# Engineering a nanobody against CbiX

The target was the cobalamin biosynthesis protein CbiX from Nitrospirales.

Target sequence: MKALVMIAHGSRREEANAEFIALVGQVKTAVGSKCDFVEHCFLEIASPSLAEAIEHMIENGATYISIFPYFLNSGNHVLRDLPEIADRLTRQYPDCTITLLPYFGTFKGIAELISRHIPGNT

Starting nanobody, numbered sequentially along the chain: EVQLQASGGGLVQPGGSLRLSCAASGIVSDIQFRSWYRQAPGKQREVVATISKRGYTFYQDSVEGRFTISRDMAKNTVYLQMNSLKPEDTAVYFCNAFSFSGGPKDYWGQGTQVTVSS

Here is the predicted structure of the unmutated complex.
């Protein structure tokens, strides 16, 4: 079965984490049958961690997991660290295919999305 | 920081048992995985068993069913119970802890020798 885990940095502000969790719920609806599971996780501070989310999905039958980094731009350690973490997770869960997707800030269409939300009179 | 101290190695006959221990000290709350690795003469270091923060376990195929990783959360200690030992299990055994927080990082204990000799 196929799973998507979306990862954010994590915040001490619970409201920020709740906003991300709500977005993940919307993504779950939008991806439909493309994924059997869609879960959230955090790199630091908040729970679940990436490893905890992956283990939960494997326990429920996931054999293919895509990791989507929900970051608009790179921090020095986050983009370097996520590839290294993903490599370790692949070794840890050898019966599961784990793929790290490009981070959100590289997505085609972000500029157009921003443009649509600018008030008129340009 | 995390410091690891391994113990429990020794000499044992084929079919015998040993129990390795690895005590952790320092800030352990950020550790995601605790593992045992081994390195036989002339071979690369390889993972033998891992236990995650949630208690999820992984075993190398050659040891599954014979080795059991477990933990005592109060003592910050993981164990490797090694049963039905074979000469092929002869190696230096290392405990490891792995953390995501602050970037991916491995912490290593000193090796303990396990020798299985007929």
């Amino acid at each position: 079965m196929k799973a998507l885990v979306m990862i954010a940095h994590g915040s001490r502000r619970e409201e920020a984490n709740a906003e991300f969790i709500a977005l993940v719920g919307q993504v779950k609806t939008a991806v439909g049958s493309k994924c059997d599971f869609v879960e959230h996780c955090f790199l630091e501070i908040a729970s679940p961690s990436l490893a905890e989310a992956i283990e939960h999905m494997i326990e429920n039958g996931a054999t293919y997991i895509s990791i989507f980094p929900y970051f608009l731009n790179s921090g020095n350690h986050v983009l370097r660290d996520l590839p290294e973490i993903a490599d370790r997770l692949t070794r840890q869960y050898p019966d599961c295919t784990i793929t790290l997707l490009p981070y959100f800030g590289t997505f085609k269409g972000i500029a157009e999305l921003i443009s649509r939300h600018i008030p008129g009179n340009t | 920081e995390v410091q690891l101290q391994a113990s429990g190695g020794g000499l044992v006959q084929p079919g015998g048992s040993l129990r390795l221990s690895c005590a952790a000290s320092g800030i352990v709350s950020d550790i995601q995985f605790r593992s045992w690795y081994r390195q036989a003469p002339g071979k690369q270091r390889e993972v033998v068993a891992t236990i995650s923060k949630r208690g999820y376990t992984f075993y190398q195929d050659s040891v599954e069913g014979r080795f059991t990783i477990s933990r005592d959360m109060a003592k910050n200690t993981v164990y490797l119970q090694m049963n039905s030992l074979k000469p092929e299990d002869t190696a230096v055994y290392f405990c490891n802890a792995f953390s995501f927080s602050g970037g991916p990082k491995d912490y290593w204990g000193q090796g303990t020798q396990v020798t299985v000799s007929s």

Nothing here was measured; every structure and every effect on binding was predicted by computation.

## Mutant 1: K53H/Y56F/F100M

With K53H/Y56F/F100M present, the binder's hold on the target was predicted to loosen greatly. In the starting design, binder Lys53 had grazed target Glu52, Tyr56 had lain against target Glu55, Glu59 and Tyr93, and Phe100 had covered target Ala51 and Ile85. The mutant could not be placed reliably, so the loss could not be traced to any one substitution. The starting design remained the template, the best design so far and the parent of the next mutant.

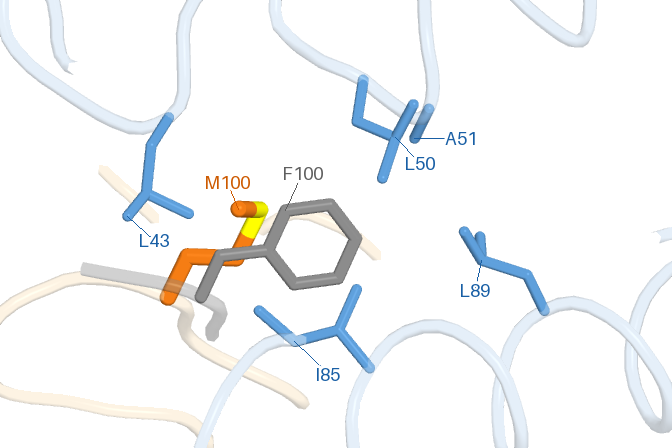
F100M overlaid on the template's pose, with the old side chain gray, the new one orange and target residues, including Ala51, Ile85 and Leu89, blue. Throughout, dashed lines are the polar contacts of just the one model drawn; the description keeps to bonds found in a majority of the models.

## Mutant 2: Q32D/P104A

Carrying Q32D/P104A, the binder formed a weaker predicted interaction than the template did. Binder Gln32 in CDR1 had hydrogen-bonded to target Ser49, while Pro104 in CDR3 had rested on target Asp81, Glu84 and Ile85. Both side chains became smaller, but the mutant's position was too uncertain to show what became of those contacts.

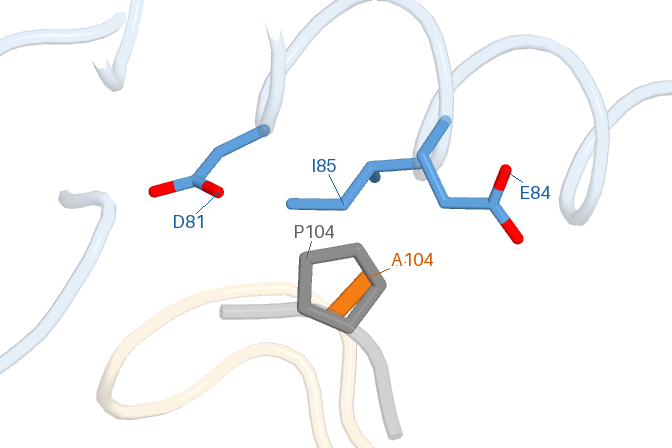
P104A beside target Asp81, Glu84 and Ile85.

## Mutant 3: F100L/S101K/P104N

Predicted binding with F100L/S101K/P104N worsened sharply. In the template's CDR3, Phe100 and Pro104 had both touched target Ile85, and Ser101 had brushed target Glu44. No dependable arrangement emerged for the mutant, and with three neighbouring substitutions made together, none could be judged individually.

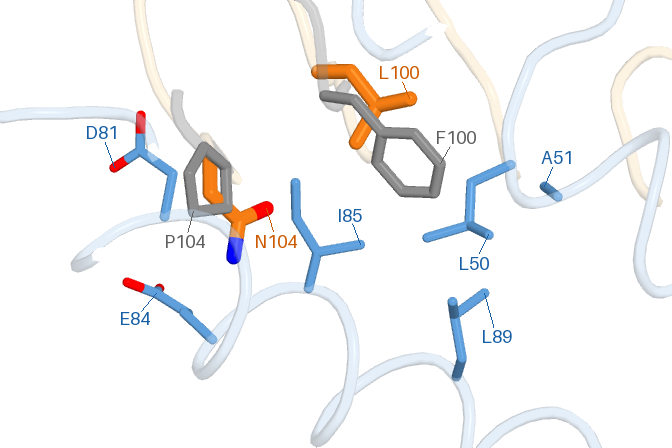
F100L/P104N overlaid on the template's pose, near target Ala51, Asp81, Glu84 and Ile85.

## Mutant 4: F58R/F98L/F100L/G103S

The modelled interface after F58R/F98L/F100L/G103S was plausibly more stable, and this mutant became the template. Binder Arg58 kept the phenylalanine's contact with target Pro94 and added a hydrogen bond to the backbone of target Gln92. In CDR3, Leu98 stayed against target Arg88, Leu100 exchanged target Ala51 for Arg88 and Leu89 while retaining Ile85, and Ser103 hydrogen-bonded to target Asp81, which glycine had only skimmed.

Elsewhere, binder Lys53 gained a salt bridge to target Glu52 as binder Arg54 left that residue, and binder Gln32 lost its bond to target Ser49. The new polar contacts and leucine's fit against a hydrophobic helix face may all have contributed.

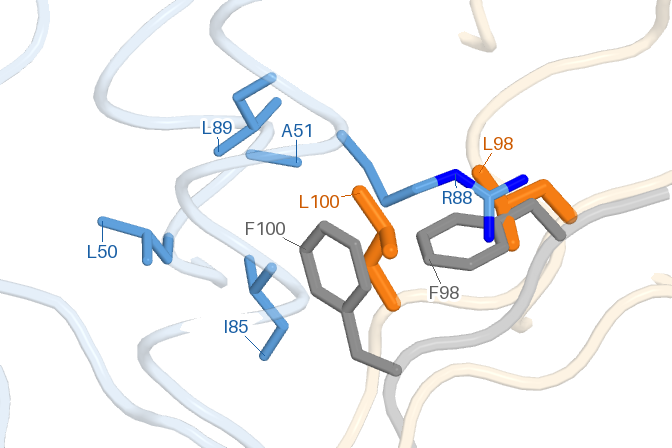
F98L/F100L against target Ala51, Ile85, Arg88 and Leu89.

## Mutant 5: G102H/D106E

When G102H/D106E was introduced, the prediction was much looser binding. Binder Gly102 had made a backbone-to-backbone hydrogen bond with target Leu43, whereas His102 leaned on target Glu44, and binder Ser103 and Pro104 both lost their hold on target Asp81. Since binder Glu106 preserved the salt bridge to target Arg88, a disturbed loop around position 102 seemed the likelier cause.

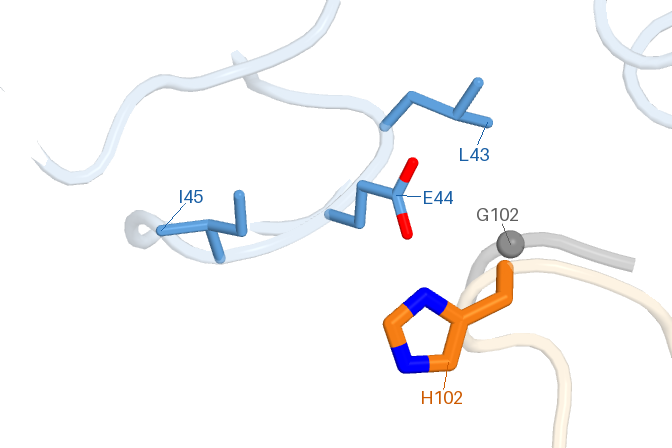
G102H beside target Leu43, Glu44 and Ile45.

## Mutant 6: S52I/K53R/R54M/L98Y

With S52I/K53R/R54M/L98Y in place, the binder's grip was expected to slacken greatly. In CDR2, Ser52 had hydrogen-bonded to target Glu55, and Lys53 and Arg54 had formed salt bridges with target Glu52 and Glu59. Facing this acidic helix with hydrophobic side chains was probably costly. However, the mutant had no reliable placement, and the bulkier binder Tyr98 could also have mattered.

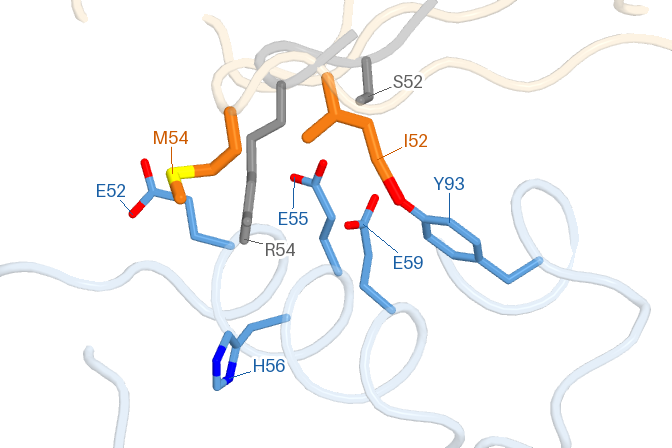
S52I/R54M with target Glu52, Glu55, His56 and Glu59.

## Mutant 7: G102K

Carrying G102K, the binder made a weaker computed interaction than the template. Binder Lys102 reached target His77 and formed a salt bridge with target Glu44, but the backbone bond to target Leu43 disappeared. CDR3 also lost contacts with target Asp81 and, through Leu100, with target Ile85. This single substitution suggested that glycine's small size or backbone freedom was worth more than an added charge pair.

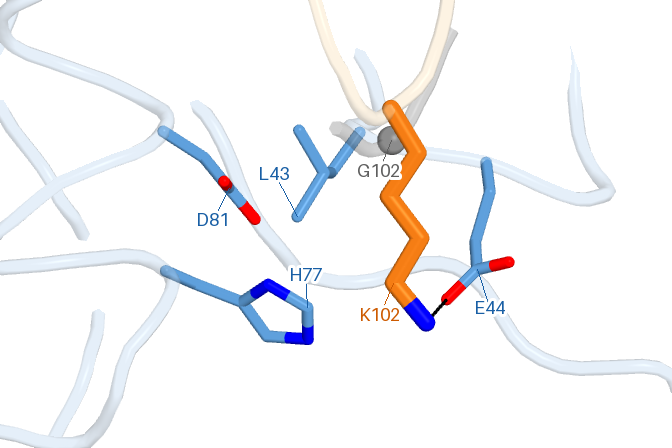
G102K among target Leu43, Glu44, His77 and Asp81.

## Mutant 8: T50N/L98G

Binding with T50N/L98G was predicted to worsen. Binder Asn50 hydrogen-bonded to target Gln92, which threonine had simply rested against, but binder Gly98 had no side chain to lay along target Arg88. The lost packing may have outweighed both that bond and a new one from binder Gln32 to target Glu55.

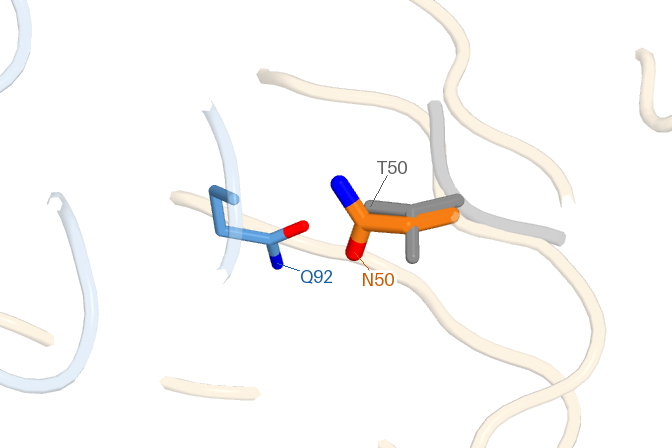
T50N beside target Gln92.

## Mutant 9: L98S/L100A

The computed interface after L98S/L100A was plausibly far less stable. The binder's two leucines had covered target Ile85, Arg88 and Leu89, which serine and alanine scarcely reached. Binder Pro104 and Lys105 picked up contacts with target Arg88, but these apparently could not replace the nonpolar surface that the leucines had buried.

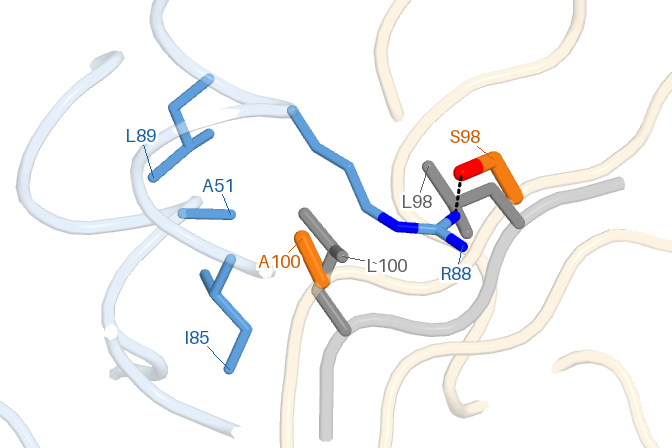
L98S/L100A opposite target Ala51, Ile85, Arg88 and Leu89.

## Mutant 10: L100I

Introducing L100I gave looser predicted binding. Binder Ile100 still met target Ile85 and Leu89 but no longer Arg88, and binder Arg54 came away from target Glu55. Isoleucine matches leucine in size but branches closer to the backbone, so this position appeared sensitive to shape as well as hydrophobicity.

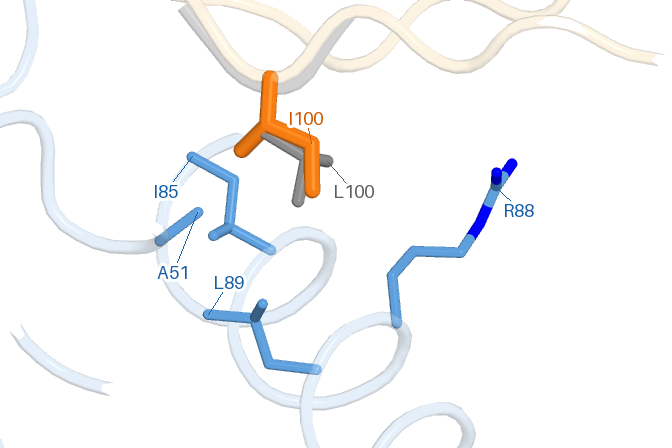
L100I with target Ala51, Ile85, Arg88 and Leu89.

## Mutant 11: S103D/D106T

Once S103D/D106T was present, the binder's predicted hold loosened severely. Binder Ser103 had hydrogen-bonded to target Asp81, and binder Asp106 had paired with target Arg88. No trustworthy complex was obtained, but chemistry suggested two penalties: aspartate at 103 could repel its former partner, and neutral threonine at 106 could not form a salt bridge.

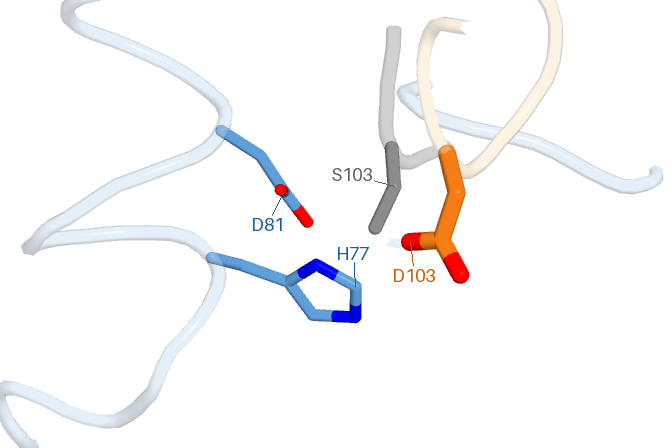
S103D overlaid on the template's pose, near target His77 and Asp81.

## Mutant 12: R58Q/S103I

Carrying R58Q/S103I, the binder formed a far weaker modelled interaction than the template. Binder Gln58 kept the hydrogen bond to the backbone of target Gln92 but lacked arginine's packing against that residue and target Pro94. Binder Ile103 only grazed target Arg80 and Asp81, charged neighbours poorly suited to a hydrophobic group. Either change could have accounted for the decline.

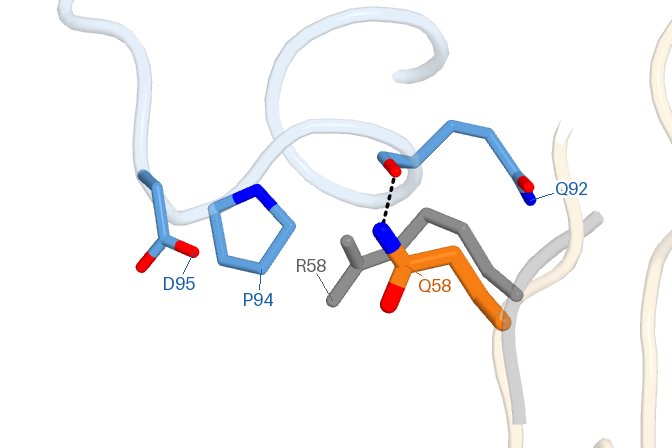
R58Q near target Gln92, Pro94 and Asp95.

## Mutant 13: F33P/T50L/K53R/D106E

Computed binding with F33P/T50L/K53R/D106E deteriorated steeply. Binder Phe33 had nestled against target Leu89, Gln92 and Tyr93, with binder Thr50 also touching Gln92, and the binder's Lys53 and Asp106 had supplied salt bridges. Both charges were conserved, making the exchange of an aromatic ring for proline a reasonable suspect, though the mutant's structure was too uncertain to confirm it.

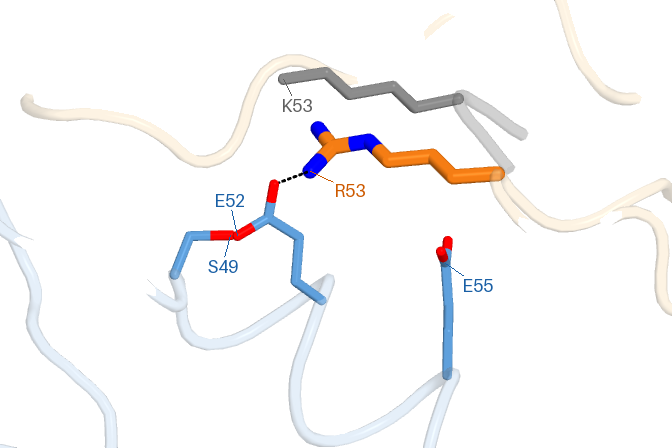
K53R near target Ser49, Glu52 and Glu55.

## Mutant 14: Y56R

The predicted interface after Y56R was plausibly more stable, and the substitution joined the template. Binder Arg56 lay against target Tyr93, as tyrosine had, while binder Gln32 gained a hydrogen bond to target Glu55 and binder Leu100 reached target Ala51. The contacts at position 56 did not themselves explain the gain. Positive charge near target Glu55 and Glu59 may have helped even without a salt bridge.

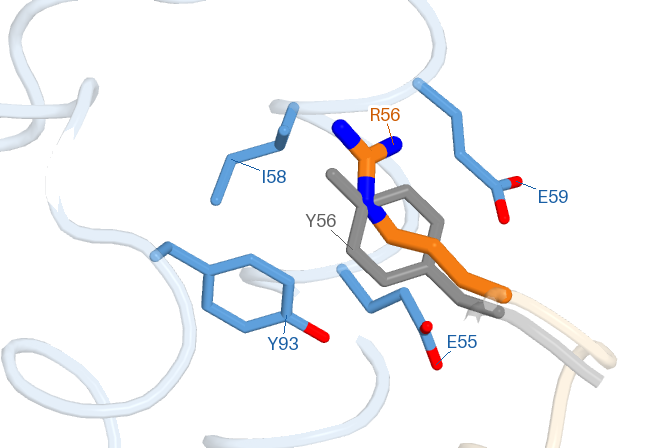
Y56R beside target Glu55, Ile58, Glu59 and Tyr93.

## Mutant 15: G102N/P104K

When G102N/P104K was introduced, far looser binding was predicted. Binder Gly102 had bonded to the backbone of target Leu43, and binder Pro104 had sat against target Glu84 and Ile85. Replacing both a glycine and a proline could have reshaped CDR3, although no reliable binding geometry was available to test that idea.

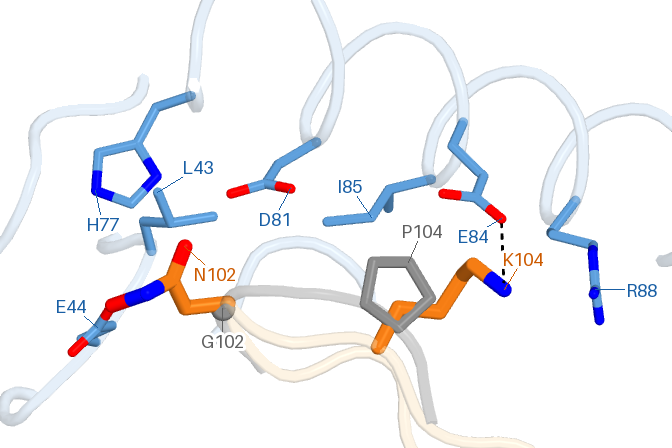
G102N/P104K with target Leu43, Glu44, Glu84 and Ile85.

## Mutant 16: V28T/Q32D

With V28T/Q32D present, the binder's hold was predicted to tighten, and both substitutions were carried forward. Binder position 28 made no lasting contact before or after, while Asp32 stayed against target Ala51 but lost glutamine's bond to target Glu55. Other contacts shifted: binder Phe33 reached target Ala51, binder Arg56 moved from target Tyr93 to Glu55, and binder Lys53 lost its salt bridge. These mixed changes gave no clear reason for the gain.

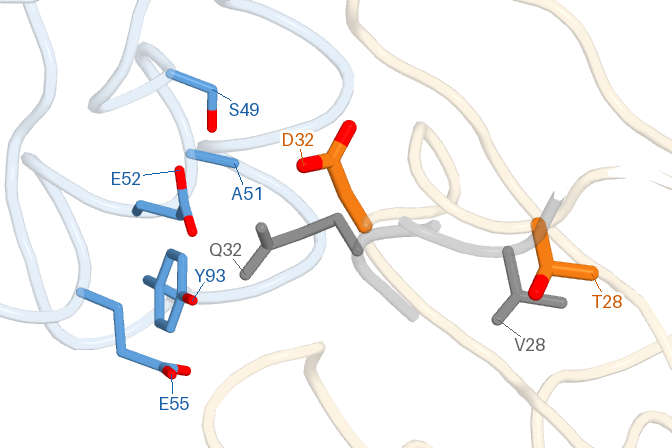
V28T/Q32D with target Ser49, Ala51, Glu52 and Glu55.

## Mutant 17: D32E/P104A/K105R

Carrying D32E/P104A/K105R, the binder formed a stronger predicted interaction than the template and replaced it. The longer binder Glu32 hydrogen-bonded to target Ser49, despite lying near the like charge of target Glu52. Binder Ala104 retained only target Glu84, and position 105 still had no steady partner.

Binder Lys53 recovered its salt bridge to target Glu52, and the backbone of binder Gly102 bonded to target His77. These gains may have offset binder Leu100 leaving target Arg88 and binder Ser103 trading its hydrogen bond to target Asp81 for simple contact. Q32D and P104A, unfavourable together in mutant 2, had now each appeared in an improvement, suggesting that their effects depended on the surrounding sequence.

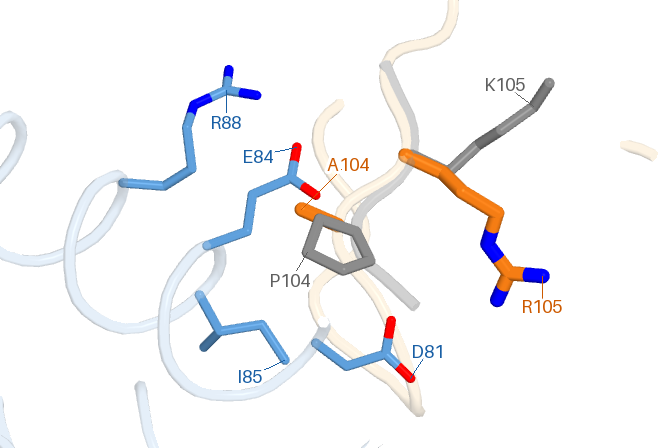
P104A/K105R near target Asp81, Glu84, Ile85 and Arg88.

## Mutant 18: R54L/L100E

Binding with R54L/L100E was predicted to worsen greatly. Binder Arg54 had formed a salt bridge with target Glu59, and binder Leu100 had covered target Ile85 and Leu89. The mutant could not be positioned with confidence, but it probably suffered from losing a charge at an acidic surface, gaining one at a hydrophobic patch, or both.

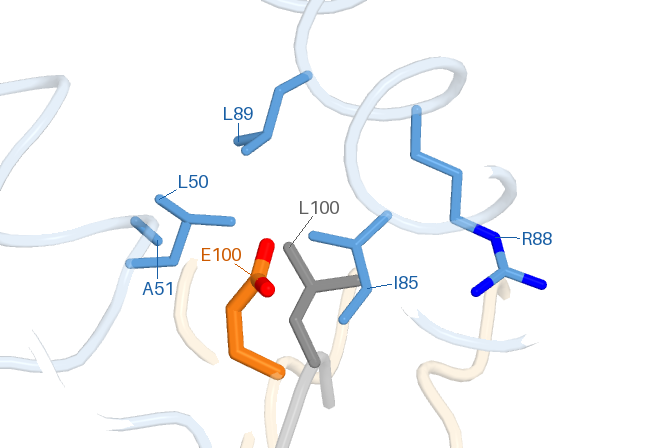
L100E with target Leu50, Ala51, Ile85 and Leu89.

## Mutant 19: R54K/R58H/G102R/S103R

The modelled interface after R54K/R58H/G102R/S103R was plausibly much less stable. Binder Lys54 rested on target Glu52 instead of pairing with Glu59, and binder His58 hardly reached target Gln92. Binder Arg102 kept the backbone bond to target Leu43 but not that to His77, while binder Arg103 touched target Asp81 yet approached the like charge of target Arg80. Lost polar bonds and repulsion may both have contributed.

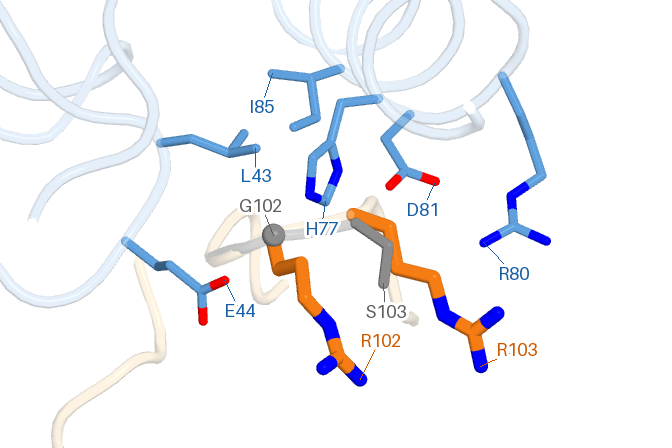
G102R/S103R among target Leu43, Glu44, His77, Arg80 and Asp81.

## The final design

The best design was mutant 17, predicted to bind far better than the starting nanobody. It carried V28T/Q32E/Y56R/F58R/F98L/F100L/G103S/P104A/K105R, accumulated through mutants 4, 14, 16 and 17, and its interface was modelled with confidence.

Final sequence: EVQLQASGGGLVQPGGSLRLSCAASGITSDIEFRSWYRQAPGKQREVVATISKRGRTRYQDSVEGRFTISRDMAKNTVYLQMNSLKPEDTAVYFCNALSLSGSARDYWGQGTQVTVSS

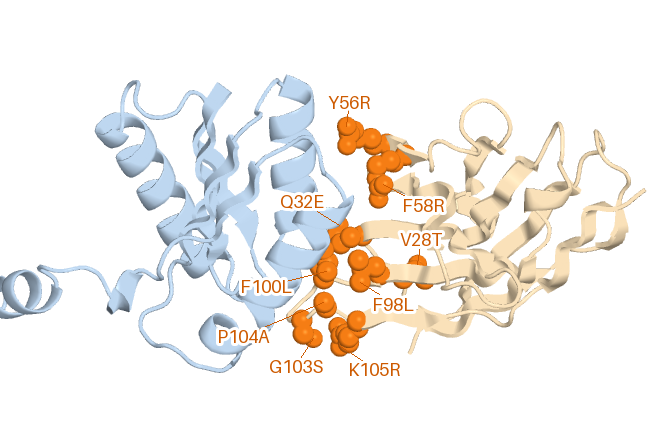
The whole final complex, with the target pale blue, the binder pale orange and the side chains that differ from the start as orange spheres.

## What the predictions favoured

Opposite the target's acidic Glu52, Glu55 and Glu59, the predictions favoured a polar, positively charged CDR2: Ser52 for a hydrogen bond, Lys53 and Arg54 for salt bridges, and Arg56, the only substitution shown to help on its own. Binder Arg58 combined a bond to the backbone of target Gln92 with packing against target Pro94.

The target surface around Ala51, Ile85, Leu89 and Tyr93 suited substantial nonpolar side chains, namely binder Phe33 and Leu100, with leucine preferred to isoleucine. Target Arg88 was best met by binder Leu98 and the negative charge of binder Asp106. In CDR3, glycine at 102 bonded through its backbone to target Leu43 and His77, and a small, neutral serine at 103 suited target Asp81. Binder positions 32 and 104 accepted changes in some backgrounds.

The predictions disfavoured every mutant that gave binder position 102 a side chain, placed a charged or bulky residue at 103, shrank the leucines at 98 or 100, or replaced Arg54. Most of those mutants carried several substitutions, so the firmest warnings were the two tested alone, G102K and L100I.